Student: The target is an anti-sigma factor antagonist from Rhodospirillales, possibly just one domain: MHTHLESFSDSLVVTLSGRLTFAENGAFRQVVEDLAGSDRLAVVVDLGGLDFMDSAGMGLLLVARDVVAARGGHVSLRAAQGQVARMLRLAKFGDFFTLDFECAQV

The starting design is an 80-residue minibinder: SFLKEALEFIFKRAATPEELEEIAENIDFLLQSDDEDDRKAGKKHLKFLADFLEDEAEKNGNDAIKDLLKVVKKKLAALD

Where do they meet?

Tutor: The target offers a largely hydrophobic surface, including F22, F52, the helix from S55 to V63, and M87, L90, A91, F93 and F96. It also carries the charged R19, D54, R86, K92 and D95. The binder meets it mainly with helices 1 and 2. All structures and binding effects here are computed, not measured. Each trial is compared with the baseline, the best design so far.

Student: What happens with F2L and F9V, in binder helix 1?

Tutor: The pair is predicted to bind far worse. F2 lies against target G59, L60 and V63, and F9 against target L62 and F96. Smaller side chains may underfill these patches, but the variant has no reliable pose, and neither mutation can be blamed alone.

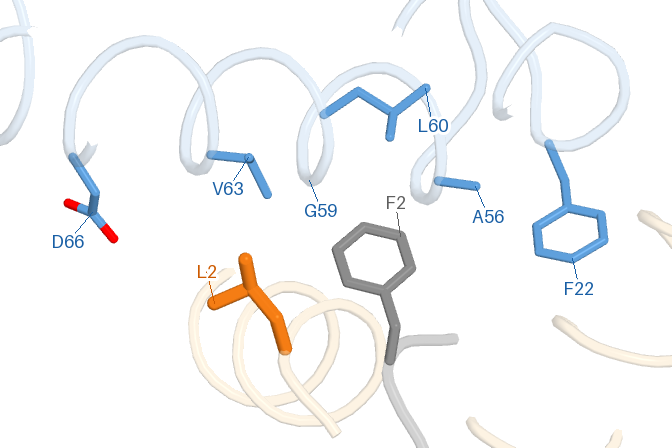
F2L near target G59, L60 and V63, with the old side chain gray, the new one orange and target residues blue. Only one of the repeated predictions is pictured each time, with dashes for its possible hydrogen bonds; the discussion ignores those that don't recur across predictions.

Student: And A41N, in helix 3?

Tutor: It outperforms in silico and joins the baseline. Alanine makes no lasting contact, whereas asparagine's amide reaches target D54 with a hydrogen bond, a plausible source of the gain.

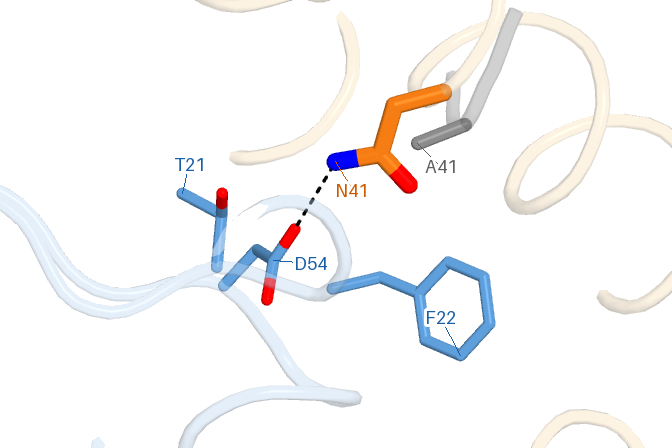
A41N with target T21, F22 and D54.

Student: What about the binder's own F52V, in the same helix?

Tutor: It is predicted to be very harmful. The phenylalanine has no persistent target contact, yet with valine the complex cannot be modelled confidently. The ring may support the binder's fold.

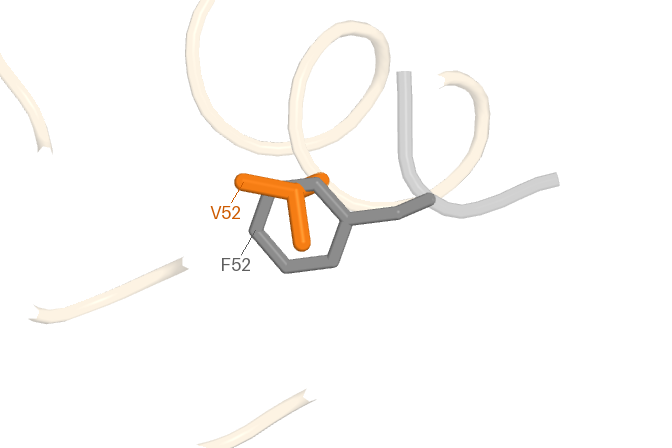
Binder F52V, with no target residue close enough to draw.

Student: How do A14V in helix 1 and F29V in helix 2 fare?

Tutor: Together they are predicted to be helpful, and both are kept. A14 only grazes target L90 and K92, while the larger valine nestles against L90 and A91. V29 still meets target F52, as the ring did. Binder I23 shifts from target L90 to M87, and binder E19 loses its salt bridge to target K92. Closer hydrophobic packing may outweigh that loss, though the credit cannot be divided.

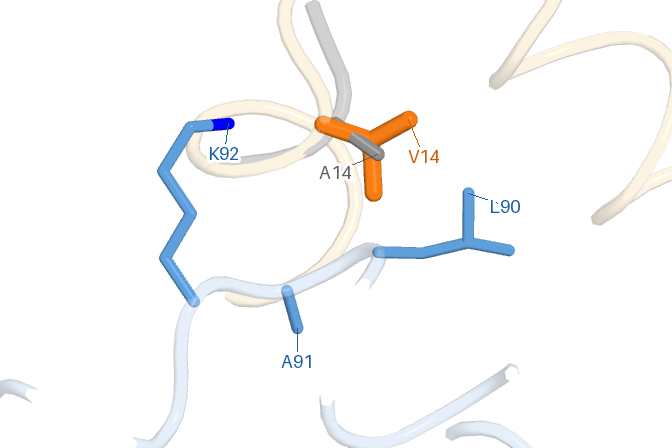
A14V with target L90, A91 and K92.

Student: I10L in helix 1, with E22R in helix 2?

Tutor: This variant underperforms badly in silico, and its placement is uncertain. I10 fits among target S55, M58, A91 and F93, where leucine's different branching may not suit. E22 pairs with target R86, which an arginine would probably repel. Either mutation could be responsible.

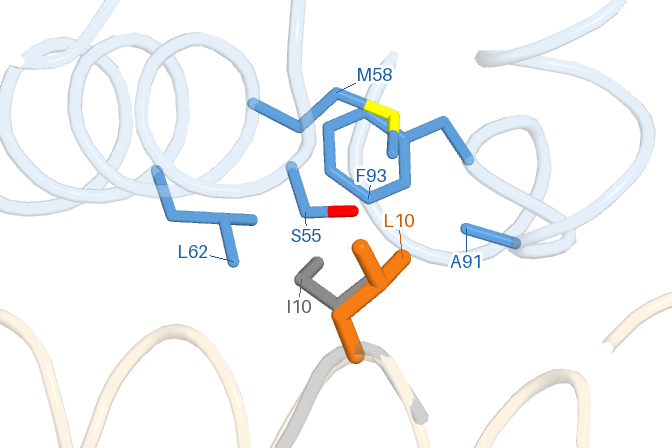
I10L laid onto the earlier design's pose, with target S55, M58, L62, A91 and F93.

Student: D80N, at the binder's C-terminus?

Tutor: It is predicted to be harmless, but brings no gain and is not kept. Neither side chain engages the target.

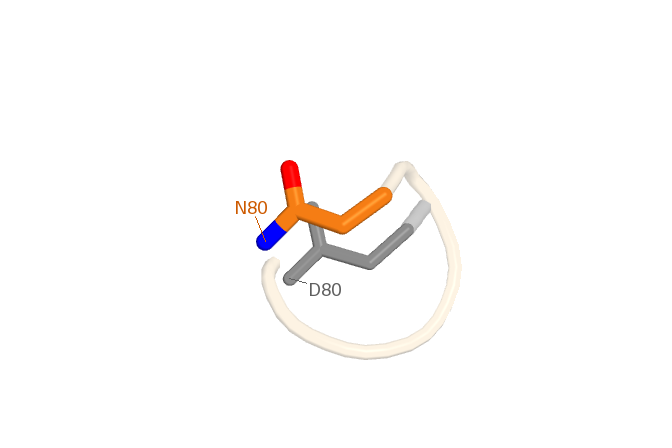
D80N, with no target residue within drawing range.

Student: What does R13E do in helix 1?

Tutor: Predicted binding is far worse. Arginine forms a salt bridge with target D95, hydrogen-bonds to the backbone of A91 and K92, and rests against A91 and F96. Glutamate retains only the F96 contact and a bond from its own backbone to K92, and binder V14 loses target L90. A shorter, negative side chain seems a poor match for D95 and backbone carbonyls.

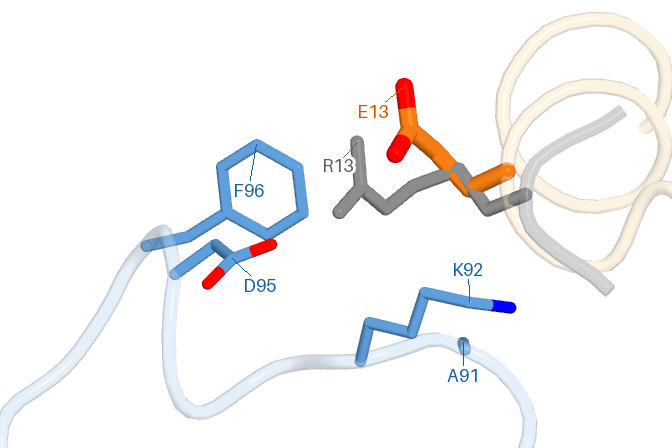
R13E with target A91, K92, D95 and F96.

Student: And L3F, near the start of that helix?

Tutor: It underperforms in silico. Phenylalanine keeps leucine's contact with target F22 and adds A56, while binder H45 gains target D54. However, binder F2 loses the contact it has with target F22 in the baseline, so the added bulk may crowd its neighbor.

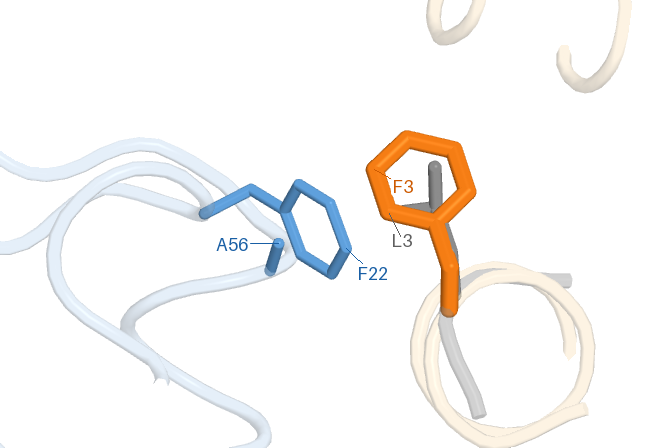
L3F with target F22 and A56.

Student: F11M, also in helix 1?

Tutor: It is predicted to be very harmful. F11 merely brushes target S55, and methionine makes no stable contact. Other contacts shift: binder F2 trades target V63 for A56, binder L7 loses A56, binder R13 loses a bond to the target K92 backbone, and binder N26 gains target Q83. The ring may help hold helix 1 in position.

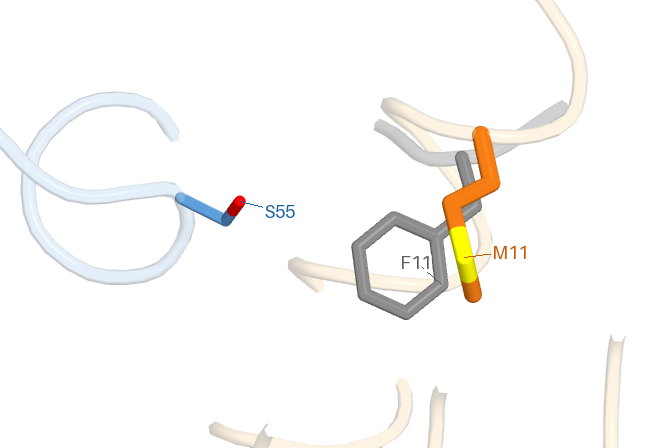
F11M with target S55.

Student: What about L7A, a turn earlier?

Tutor: The design is predicted to bind far worse. Leucine covers target S55 and A56, while alanine scarcely reaches S55. Binder N26 also swaps its hydrogen bond from the target M53 backbone to Q83. These small target residues seem to need a larger partner to fill the space.

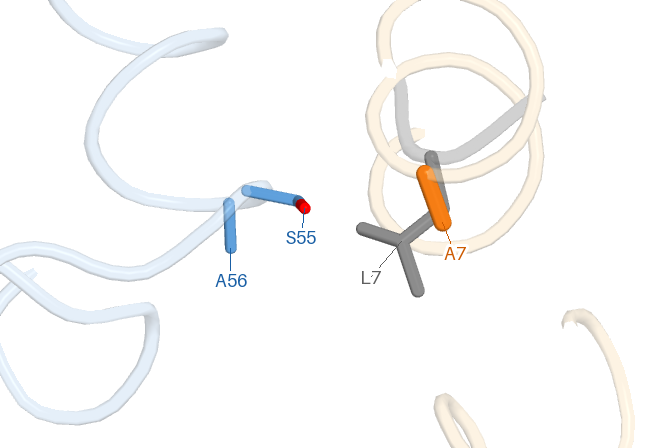
L7A with target S55 and A56.

Student: And L7I together with F11Q?

Tutor: They underperform heavily in silico, leaving no trustworthy pose. Isoleucine may fit target S55 and A56 less well, but polar glutamine also replaces the ring at binder position 11, so this does not show that isoleucine alone is harmful.

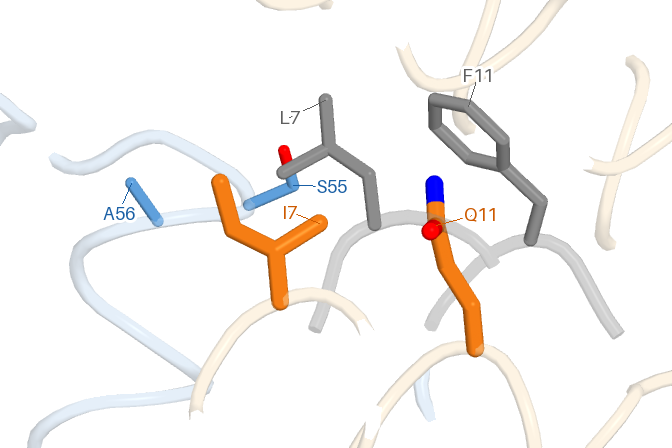
L7I and F11Q with target S55 and A56.

Student: P17A in helix 2, with D37E in helix 3?

Tutor: The pair is predicted to bind better and enters the baseline. Position 17 stays off the target, and the longer E37 just skims target A23, which D37 does not. The contacts hardly explain the gain, and neither mutation is isolated.

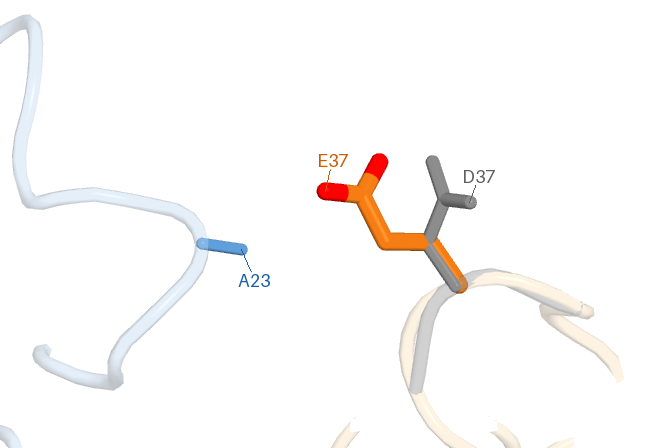
D37E with target A23.

Student: How does E22Q do in helix 2?

Tutor: It is predicted to be harmful. Glutamine still leans on target L90 but loses the salt bridge to R86. Since the shape is nearly unchanged, the charge probably matters.

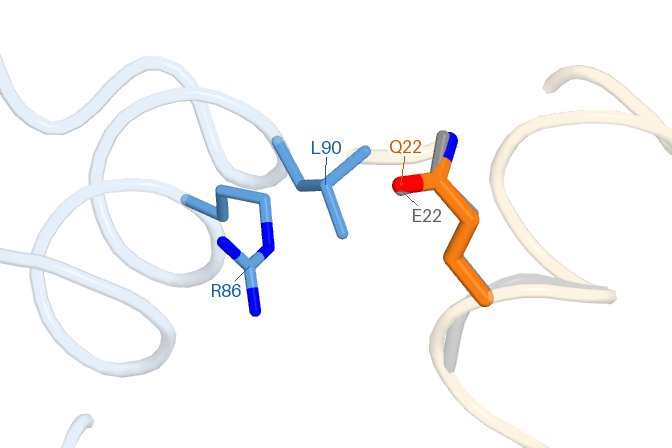
E22Q with target R86 and L90.

Student: K74A, in helix 4?

Tutor: In silico it makes little difference, and the baseline stands. Neither lysine nor alanine has a regular partner on the target.

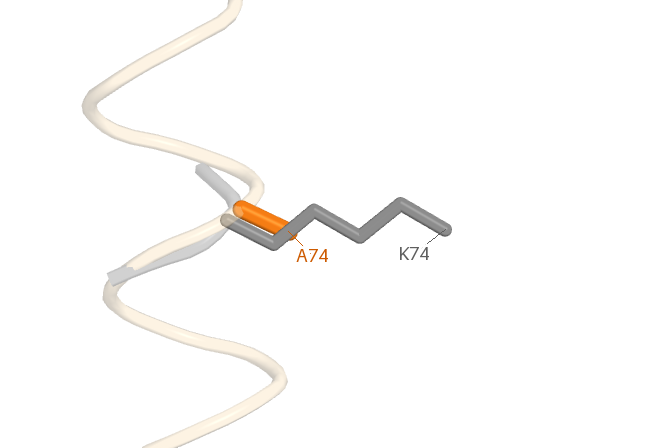
K74A, with no target residue near enough to show.

Student: What about E22D, back in helix 2?

Tutor: It is predicted to bind far worse. Aspartate keeps the charge but is a carbon shorter, and makes only glancing contact with target R86 and L90. Alongside E22Q, this suggests the position needs both charge and reach.

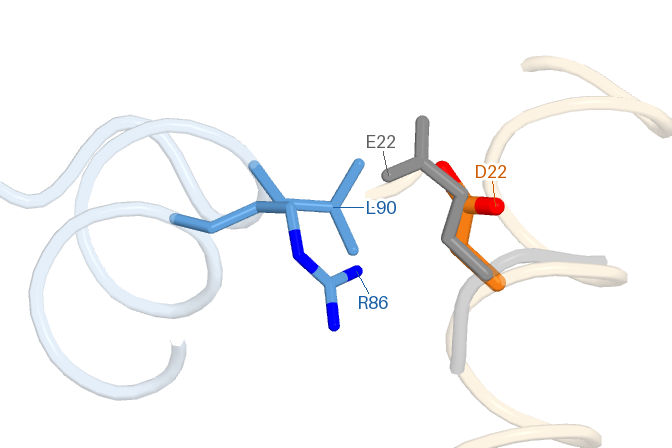
E22D with target R86 and L90.

Student: F2I and A6R, in helix 1?

Tutor: They underperform severely in silico, with no dependable pose. F2 spans target F22, G59, L60 and V63, which isoleucine may cover less fully. A6 just meets target G59, where arginine may lack room. Their effects cannot be separated.

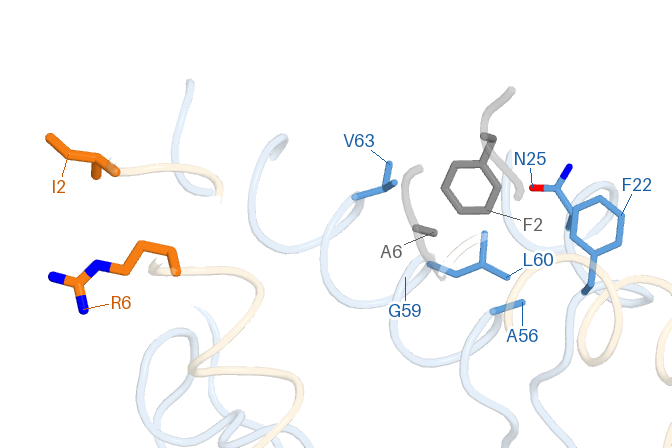
F2I and A6R laid onto the earlier design's pose, with target F22, N25, A56, G59, L60 and V63.

Student: And K66A, in helix 4?

Tutor: It is predicted to be neutral and is not adopted. The position makes no sustained target contact before or after.

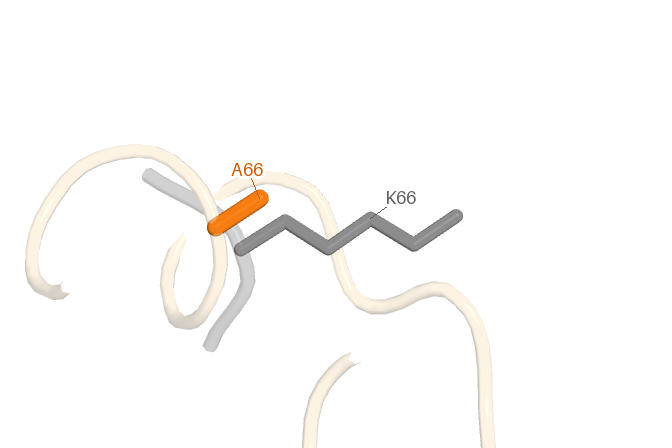
K66A, with no target residue close enough to appear.

Student: L7S in helix 1, with D55E in helix 3?

Tutor: The combination is predicted to be very harmful. Serine loses target A56 and hardly touches S55, while binder position 55 stays off the target. Binder N26 leaves target M53 and M87 for Q83. The resemblance to L7A points to the missing leucine, though D55E may contribute.

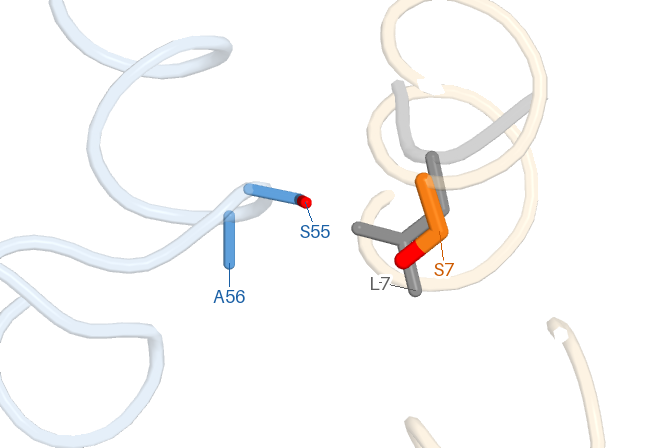
L7S with target S55 and A56.

Student: Which design comes out best?

Tutor: The one carrying A14V, P17A, F29V, D37E and A41N. It is predicted to bind far better than the start, with a confidently modelled interface. Here binder N41 rests against target F22, and binder H45 supplies the hydrogen bond to target D54. Its sequence is: SFLKEALEFIFKRVATAEELEEIAENIDVLLQSDDEEDRKNGKKHLKFLADFLEDEAEKNGNDAIKDLLKVVKKKLAALD

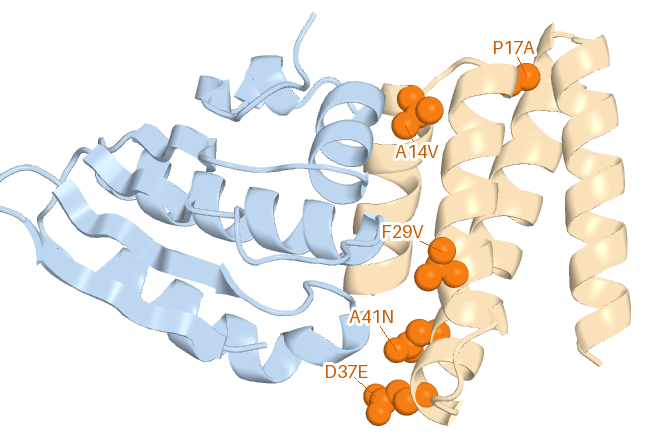
The final complex, with the target pale blue, the binder pale orange and side chains that differ from the start as orange spheres.

Student: So what does this target want from a binder?

Tutor: The predictions favor a closely fitted hydrophobic face on helix 1, especially leucine at binder position 7 over target S55 and A56, and leucine rather than phenylalanine at 3, beside target F22. Binder F2, F9 and I10 fill out that face, with a small A6, though these are changed only in pairs.

Around it, they favor arginine at binder position 13 for target D95 and the nearby backbone, glutamate at 22 for target R86, and asparagine at 41 near target D54 and F22. Valines at 14 and 29, against target L90 and F52 respectively, are favored as a pair.

They argue against shrinking binder L7, reversing the charge at 13, and shortening or neutralizing E22. They also disfavor replacing binder F11 or F52, whose rings seem to matter despite little or no contact with the target.